# Shaping a minibinder against a HigA antitoxin

The target was a HigA family addiction module antitoxin from Alteromonas, possibly a single domain of it. The site took in its extended N-terminal segment and a neighbouring helical surface, where nonpolar side chains lay among arginines.

Target sequence: MTMTRNKQLPVKHPGHVFRERVLNRKGMTISEAAKKLRIYRQYLKNFTEGKAPITVSLASNIALFTGISVEFWVRLQSTYDVYMNSRYHA

Starting binder, 64 residues in three helices and their loops: MTPKELFVFAFEQEGFIVDDIENDPELQKALKIVEKDAKENGYSDEQIKKAYEEALAEFRRIIQ

This is the structural model for those sequences.
Amino acid sequence: MTMTRNKQLPVKHPGHVFRERVLNRKGMTISEAAKKLRIYRQYLKNFTEGKAPITVSLASNIALFTGISVEFWVRLQSTYDVYMNSRYHA
Amino acid sequence: MTPKELFVFAFEQEGFIVDDIENDPELQKALKIVEKDAKENGYSDEQIKKAYEEALAEFRRIIQ
């Protein structure tokens, strides 16, 4: 017996989750976060806007910064890919 | 998807830092949607409770 995801449950890009749950809670700017994560600011900006997927390197840096596992961040990206790109999912 | 998988989905999307699950309104809304859908698909209250408990345990493991 299986169920379909209710469309009232949104699927969030991991970059949106990071901005909302980490940056906004800390009152941290993208510039400040990019420095702490030791990554290029424009790349982090693209990620937070949902324009770039998470990479293993970014997931590792964010996990160290937040204390939230790499597995969590990778799972968010995988879920987003499945539900937002299902036609091209392989 | 099973009810357990849908509860994990709700925790992952809304329960990012589950310090106070009972007082997170967006998380509670998502969990209620899953519960309602599971009941409508013929799952018993006991099956739903078990699925919820298993999903919460799995989510806590995932975020560590």
């Amino acid at each position: 017996m299986t169920m379909t995801r209710n469309k009232q449950l949104p699927v969030k890009h991991p970059g949106h989750v990071f901005r909302e749950r980490v940056l906004n809670r800390k009152g941290m700017t993208i510039s400040e976060a990019a420095k702490k994560l030791r990554i290029y600011r424009q790349y982090l900006k693209n990620f937070t806007e949902g324009k770039a997927p998470i990479t293993v390197s970014l997931a590792s840096n964010i996990a160290l910064f937040t204390g939230i596992s790499v597995e969590f961040w990778v799972r968010l990206q995988s879920t987003y890919d499945v539900y937002m790109n299902s036609r091209y999912h392989a | 998807m099973t009810p357990k998988e849908l509860f994990v989905f709700a925790f992952e999307q809304e329960g990012f830092i589950v310090d106070d699950i009972e007082n997170d309104p967006e998380l509670q809304k998502a969990l209620k949607i899953v519960e309602k859908d599971a009941k409508e698909n013929g799952y018993s209250d006991e099956q739903i409770k078990k699925a919820y408990e298993e999903a919460l345990a799995e989510f806590r493991r995932i975020i560590q």

All structures and binding outcomes here were predicted by computation, and none was measured in an experiment. Each round made one or more changes to the working design, meaning the best binder so far.

## The target's N-terminal segment

Round 1 changed Ala38 to Asp, and predicted affinity declined relative to the starting design. In helix 2, alanine had rested against target Met3. Aspartate formed a salt bridge with target Arg5 instead, while binder Met1, Pro3 and Leu6 also lost hold of Met3. The new charge pair apparently could not repay that disruption.

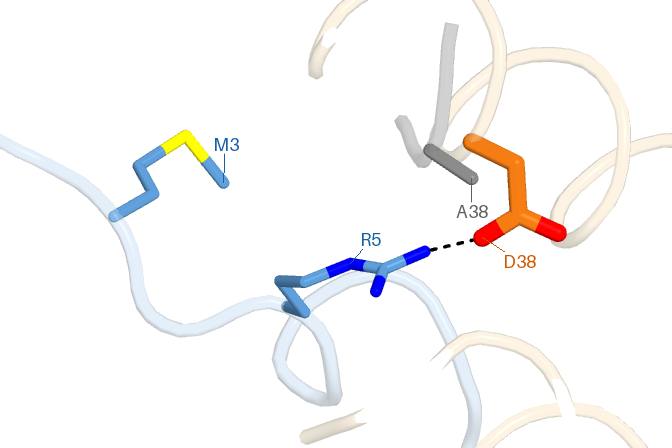
Ala38 to Asp beside target Met3 and Arg5, with the old side chain gray, the new one orange and target residues blue. Here and below, any dashes link polar atoms that lie close in one sampled model; the text follows the consensus of the predictions, so the two can differ.

Leu6 to Glu, in round 2, was a predicted setback. This helix 1 leucine had lain against target Met3 and Arg5. Glutamate kept only Met3, which binder Ala38 no longer touched, suggesting that the methionine preferred nonpolar surroundings.

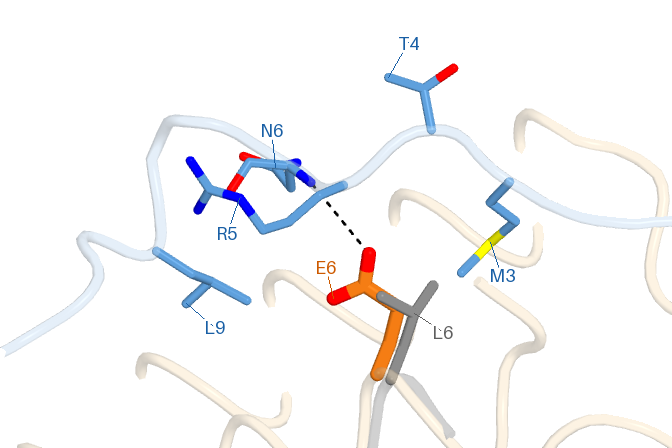
Leu6 to Glu, with target Met3, Arg5 and their neighbours.

## The helical surface and its charged rim

Round 3 changed Phe16 to Trp, giving a binder modelled as about equivalent to the working design, which was retained. From the loop after helix 1, phenylalanine had contacted target Arg21, Val22, Phe72 and Trp73. The larger tryptophan found no stable partner, so the contacts did not explain the tie.

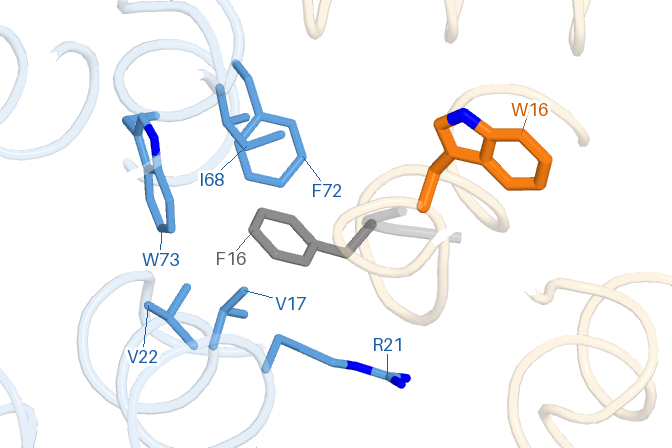
Phe16 to Trp, with target Arg21, Val22, Phe72 and Trp73.

Round 4 compared Glu14 to Gln with the working design, and computed binding was about the same. At the end of helix 1, the neutral amide gave up salt bridges to target Lys12 and Arg21, but the backbone hydrogen bond to Arg21 survived. A new bond from the binder's Ile17 backbone to target Arg25 may have compensated. The change was not kept.

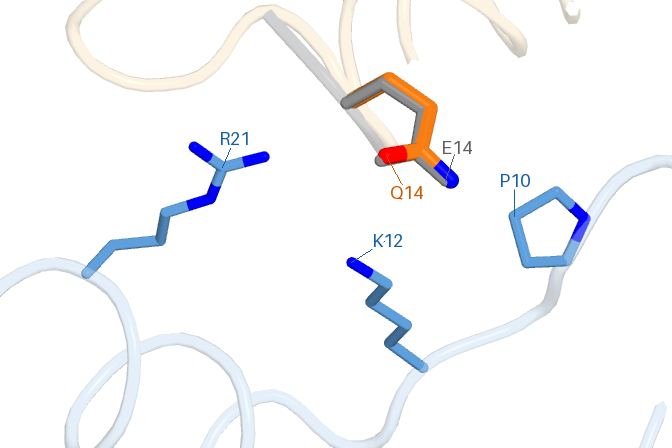
Glu14 to Gln, with target Pro10, Lys12 and Arg21.

Round 5 brought Glu58 to Arg, which hurt predicted binding severely. The helix 3 glutamate had only grazed target Arg75, and the variant could not be placed reliably on the target. Repulsion between the arginines was a plausible cause.

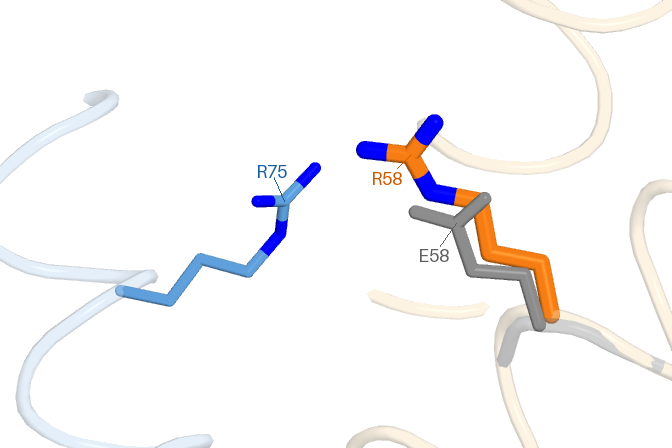
Glu58 to Arg, with target Arg75.

With Glu14 to Gly in round 6, the modelled interaction gained strength, and the variant became the working design. Glycine preserved the backbone bond to target Arg21 but shed the salt bridges. Other binder acids took over, Asp24 pairing with target Arg21 and Glu26 with target Lys12. Glycine's backbone freedom may have let the adjoining loop settle more favorably.

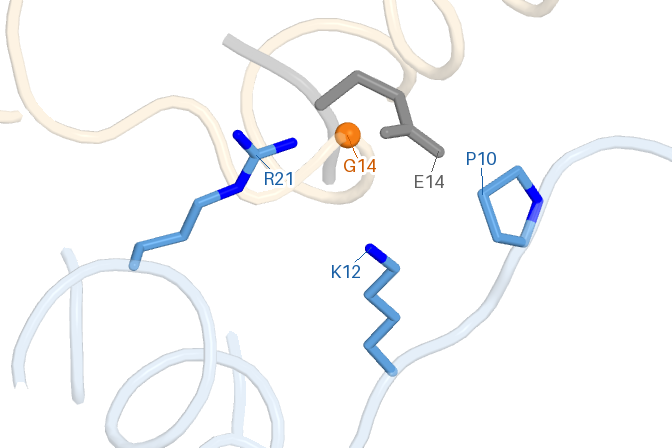
Glu14 to Gly, with target Pro10, Lys12 and Arg21.

Round 7 changed Gln64 to Glu, and affinity declined in silico. Either residue at the binder's C-terminus merely brushed target Ser69, leaving the decline unexplained.

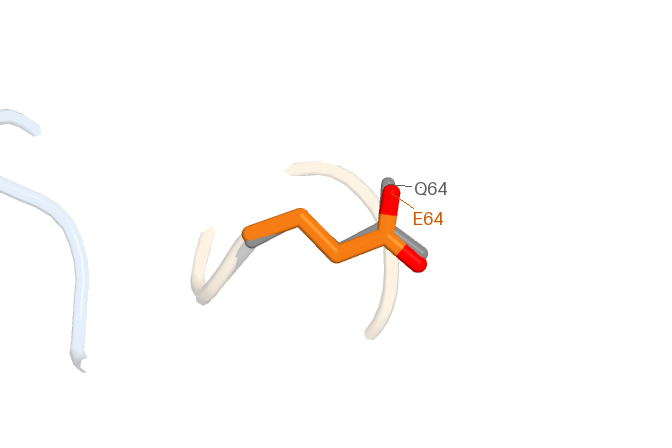
Gln64 to Glu, with no target residue near enough to draw.

Round 8 combined Phe16 to Pro, Glu26 to Asp and Ile63 to Lys, a large predicted setback that left no trustworthy arrangement of the complex. Beforehand, Phe16 had only skimmed target Arg21 and Phe72, while Glu26 paired with target Lys12. Ile63 had nestled against target Ile68 and Phe72, with a backbone bond to Ser69. Shortening the acid or pushing a charge into that nonpolar patch could have been costly, but no change was tested alone.

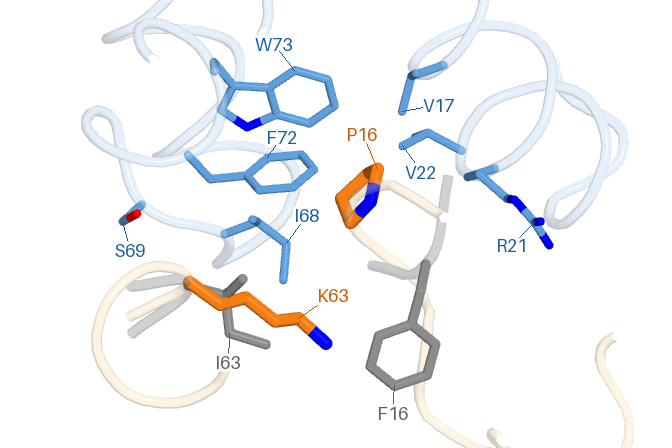
Phe16 to Pro and Ile63 to Lys laid onto the earlier design's pose, near target Arg21, Ile68, Ser69 and Phe72.

## Helix 2 along the N-terminal segment

Round 9 changed Ala30 to Tyr, giving a weaker predicted binder than the working design. Alanine had scarcely reached target Leu9, whereas tyrosine lay against Leu9 and Pro10, and binder Asp24 gained a salt bridge to target Arg25. However, binder Pro3, Leu6 and Ala38 lost contact with target Met3. The bulky ring may have displaced the segment it touched.

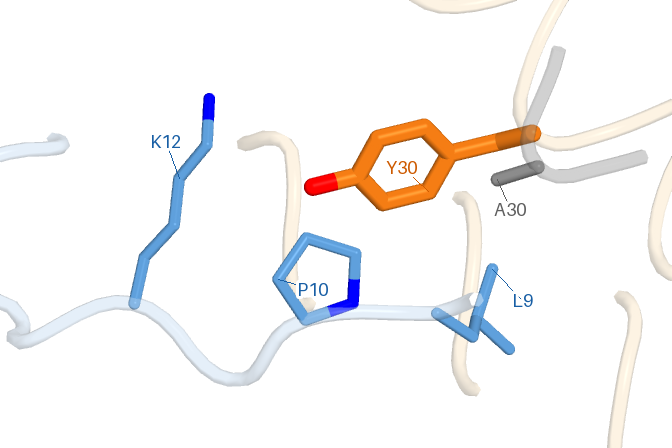
Ala30 to Tyr, with target Leu9, Pro10 and Lys12.

Round 10 set Met1 to Glu, Ile17 to Glu and Asp37 to Gln against the working design, and computed binding was worse. Glu1 kept the backbone bond to target Met3 and added hydrogen bonds to target Tyr83 and the Arg5 backbone. In the loop, Glu17 exchanged packing against target Arg21, Ile68 and Phe72 for a salt bridge to Arg25. Gln37 traded a hydrogen bond with target Asn6 for contact with Met3 and a bond to the Thr4 backbone. Lost nonpolar packing may have outweighed the polar gains, though the effects could not be separated.

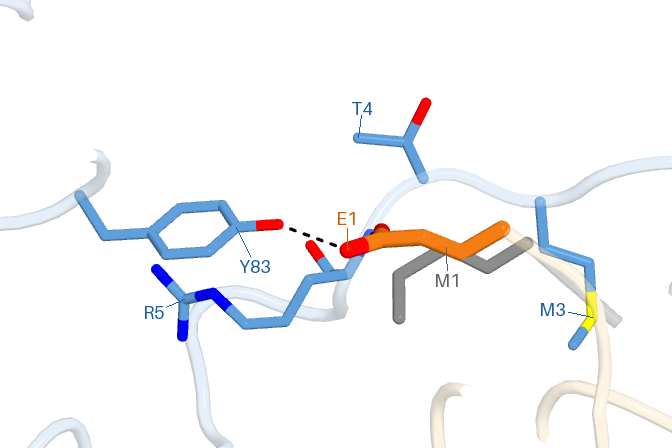
Met1 to Glu, with target Met3, Thr4, Arg5 and Tyr83.

Round 11 turned to Asp37 to His, which hurt predicted binding. Histidine lost the hydrogen bond to target Asn6, instead leaning on Met3 and Asn6 and bonding to the Thr4 backbone. Binder Gln13 also reached target Val11, and binder Asp19 paired with target Arg25. These contacts gave no clear reason for the decline.

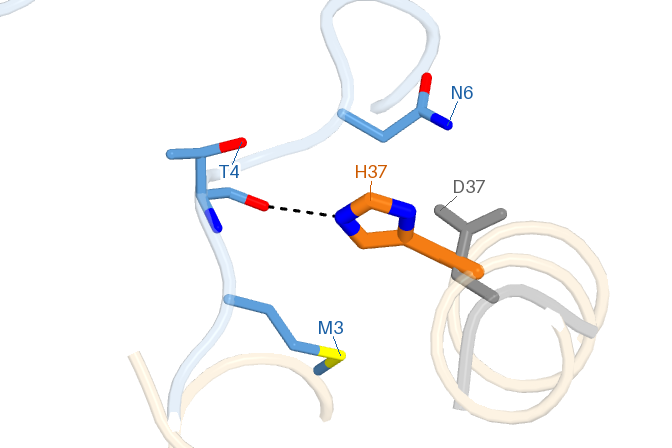
Asp37 to His, with target Met3, Thr4 and Asn6.

## Around the target's nonpolar patch

With Val8 to Tyr, Glu12 to Gln and Phe16 to Pro in round 12, the modelled interaction gained strength, and all three entered the working design. Position 8 stayed at the fringe of target Arg75. Nearby in helix 1, Gln12 replaced a salt bridge to that arginine with hydrogen bonds to its backbone and to target Thr79, plus packing against Leu76. Binder Glu58 now paired with Arg75. Pro16 settled onto target Ile68 and Phe72, while binder Ile63 left Ile68. A compact, rigid proline may have suited this patch, but the credit belonged to the set.

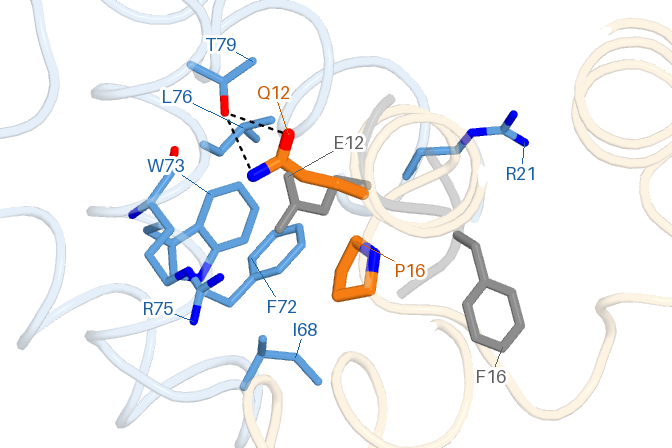
Phe16 to Pro and Glu12 to Gln, with the old binder laid onto the new pose, near target Ile68, Phe72, Arg75, Leu76 and Thr79.

Round 13 combined Tyr8 to Phe, Gln13 to Tyr and Pro16 to Ala, a major setback by prediction. Position 8 remained marginal. Tyr13 lay against target Leu9, Pro10 and Lys12 but lacked glutamine's hydrogen bond to the Lys12 backbone. Ala16 lost proline's hold on target Ile68 and Phe72, and binder Ile17 shifted from target Arg25 to Ile68. The missing bond, the missing ring or both could have mattered.

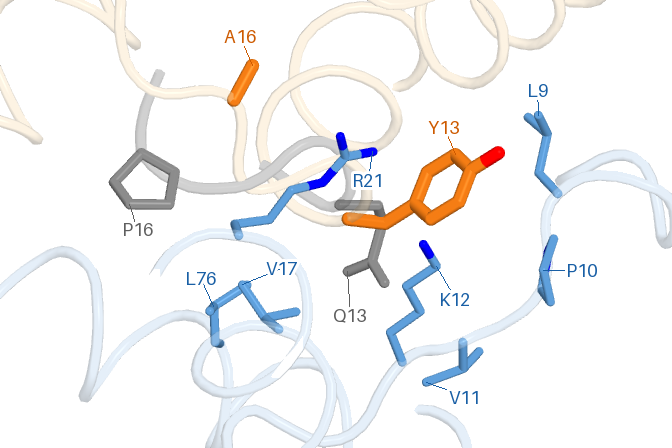
Gln13 to Tyr and Pro16 to Ala, with target Leu9, Pro10, Lys12 and Arg21.

Round 14 changed Ile62 to Ala, yielding a far weaker predicted binder. This helix 3 isoleucine had fitted against target Glu71, Phe72 and Arg75. Alanine retained only the backbone bond to target Ser69, implying that the branched side chain's packing mattered greatly.

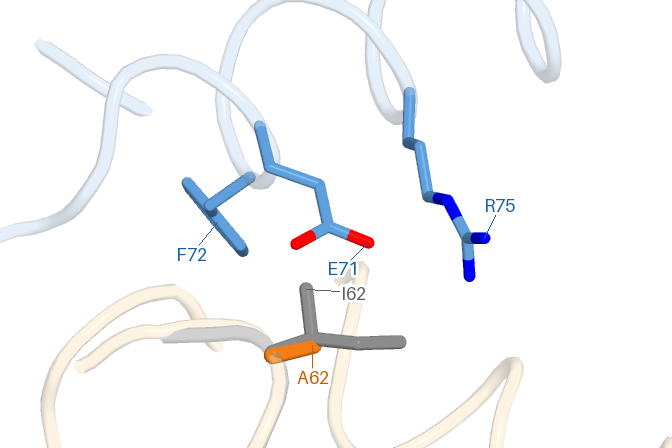
Ile62 to Ala, with target Glu71, Phe72 and Arg75.

Round 15 weighed Ile17 to Tyr against the working design, and computed binding was better, so the change was kept. Isoleucine had been touching target Arg21 and Arg25. Tyrosine spanned target Val22, Arg25 and Ile68, and binder Pro16 also reached Val22. The broad ring probably seated the loop more fully on the nonpolar patch.

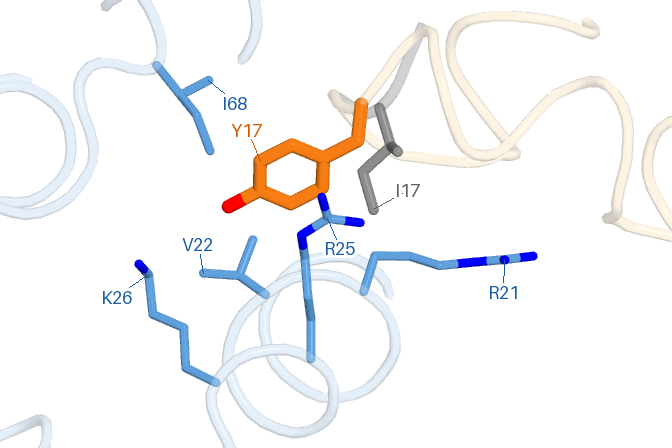
Ile17 to Tyr, with target Arg21, Val22, Arg25 and Ile68.

## The flanks of the interface

With Tyr8 to Val, Phe9 to Tyr and Asp24 to Glu in round 16, predicted binding was judged equivalent, and the working design stood. Val8 had no lasting contact. Tyr9 kept phenylalanine's packing against target Arg5 and Leu9, lost Val11 and Thr79, and bonded to the Pro10 backbone. Glu24 paired with target Arg25 instead of Arg21. Elsewhere, binder Gln12 and Gln13 gained contacts, while the loop left target Val22 and binder Glu58 lost its salt bridge. Gains and losses seemingly balanced.

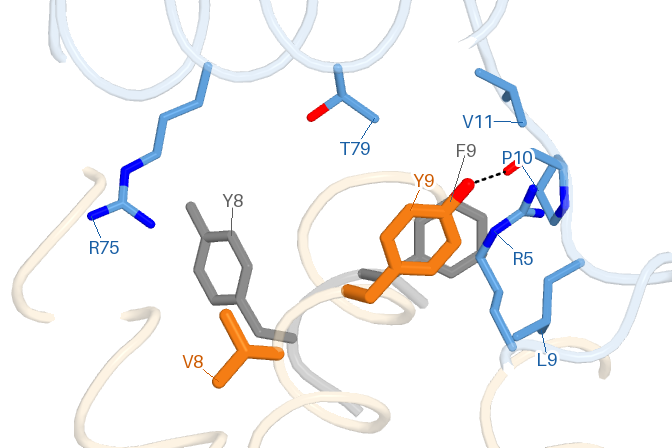
Phe9 to Tyr and Tyr8 to Val, with target Arg5, Leu9, Pro10, Val11, Arg75 and Thr79.

Round 17 brought Gln47 to Asp, which left predicted binding essentially unchanged and was not adopted. Neither residue at this helix 3 position engaged the target consistently.

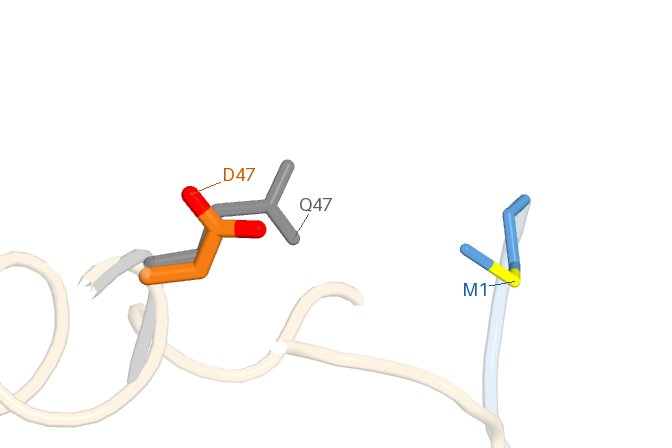
Gln47 to Asp, with target Met1.

With Asp37 to Gln alone in round 18, the modelled interaction kept its strength without displacing the working design. Glutamine again swapped target Asn6 for Met3 and the Thr4 backbone, while binder Asp20 lost target Arg25 and binder Ala38 lost Met3. This tolerance suggested that round 10 had suffered from its other changes, although the surrounding design had differed.

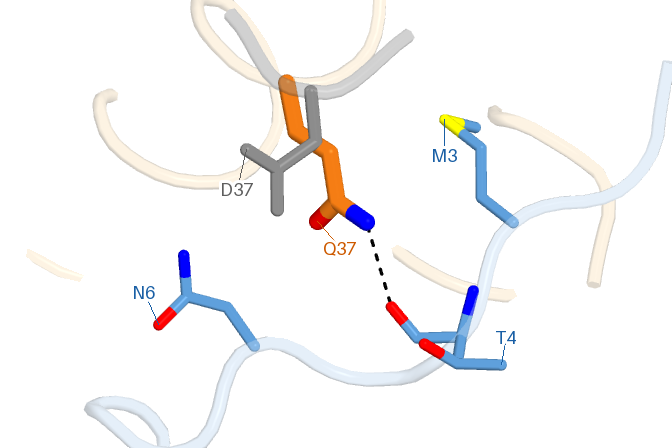
Asp37 to Gln, with target Met3, Thr4 and Asn6.

Round 19 changed Glu58 to Ser, and affinity in silico was on par with the working design, which stayed. The salt bridge to target Arg75 vanished, as did binder Ile62's contact with target Phe72. The bridge thus looked dispensable, and the trouble in round 5 probably came from arginine's charge or bulk.

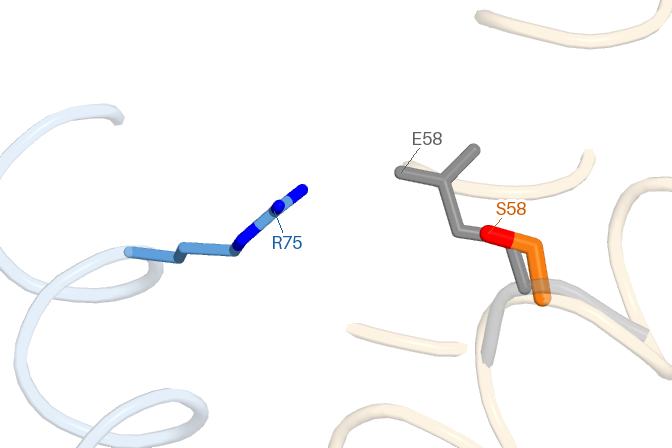
Glu58 to Ser, with target Arg75.

## The interface as a whole

The best design, reached in round 15, carried Val8 to Tyr, Glu12 to Gln, Glu14 to Gly, Phe16 to Pro and Ile17 to Tyr. It was predicted to bind far better than the start, with a confidently modelled interface.

Final sequence: MTPKELFYFAFQQGGPYVDDIENDPELQKALKIVEKDAKENGYSDEQIKKAYEEALAEFRRIIQ

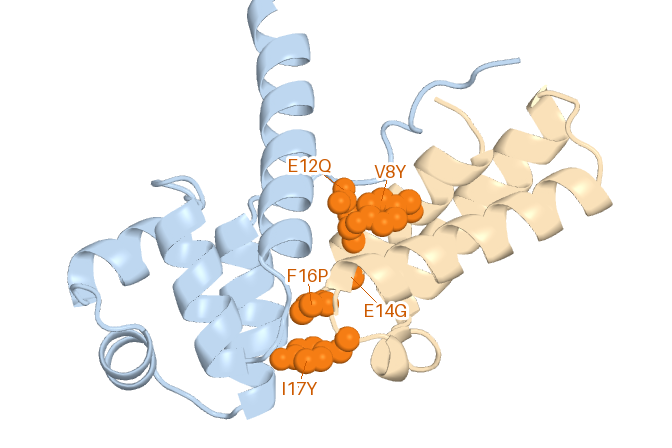
The whole final complex, with the target pale blue, the binder pale orange and side chains that differ from the start as orange spheres.

The predictions favored nonpolar cover over target Val22, Ile68 and Phe72, supplied by the binder's compact Pro16, aromatic Tyr17 and Phe59, and branched Ile62 and Ile63. They also favored enclosing target Met3 with binder Pro3, Leu6 and a small Ala38, while an aromatic residue at binder position 9 lay along target Arg5 and Leu9. Around these patches, the preferred binder had glycine at 14, hydrogen-bonding glutamines at 12 and 13, and acids facing target Lys12, Arg21 and Arg25.

On the binder, the predictions argued against acids at 6, 38 and 64, tyrosine at 30 and histidine at 37, and most strongly against arginine at 58 or trimming Ile62 to alanine. They tended to favor preserving nonpolar packing over trading it for another salt bridge.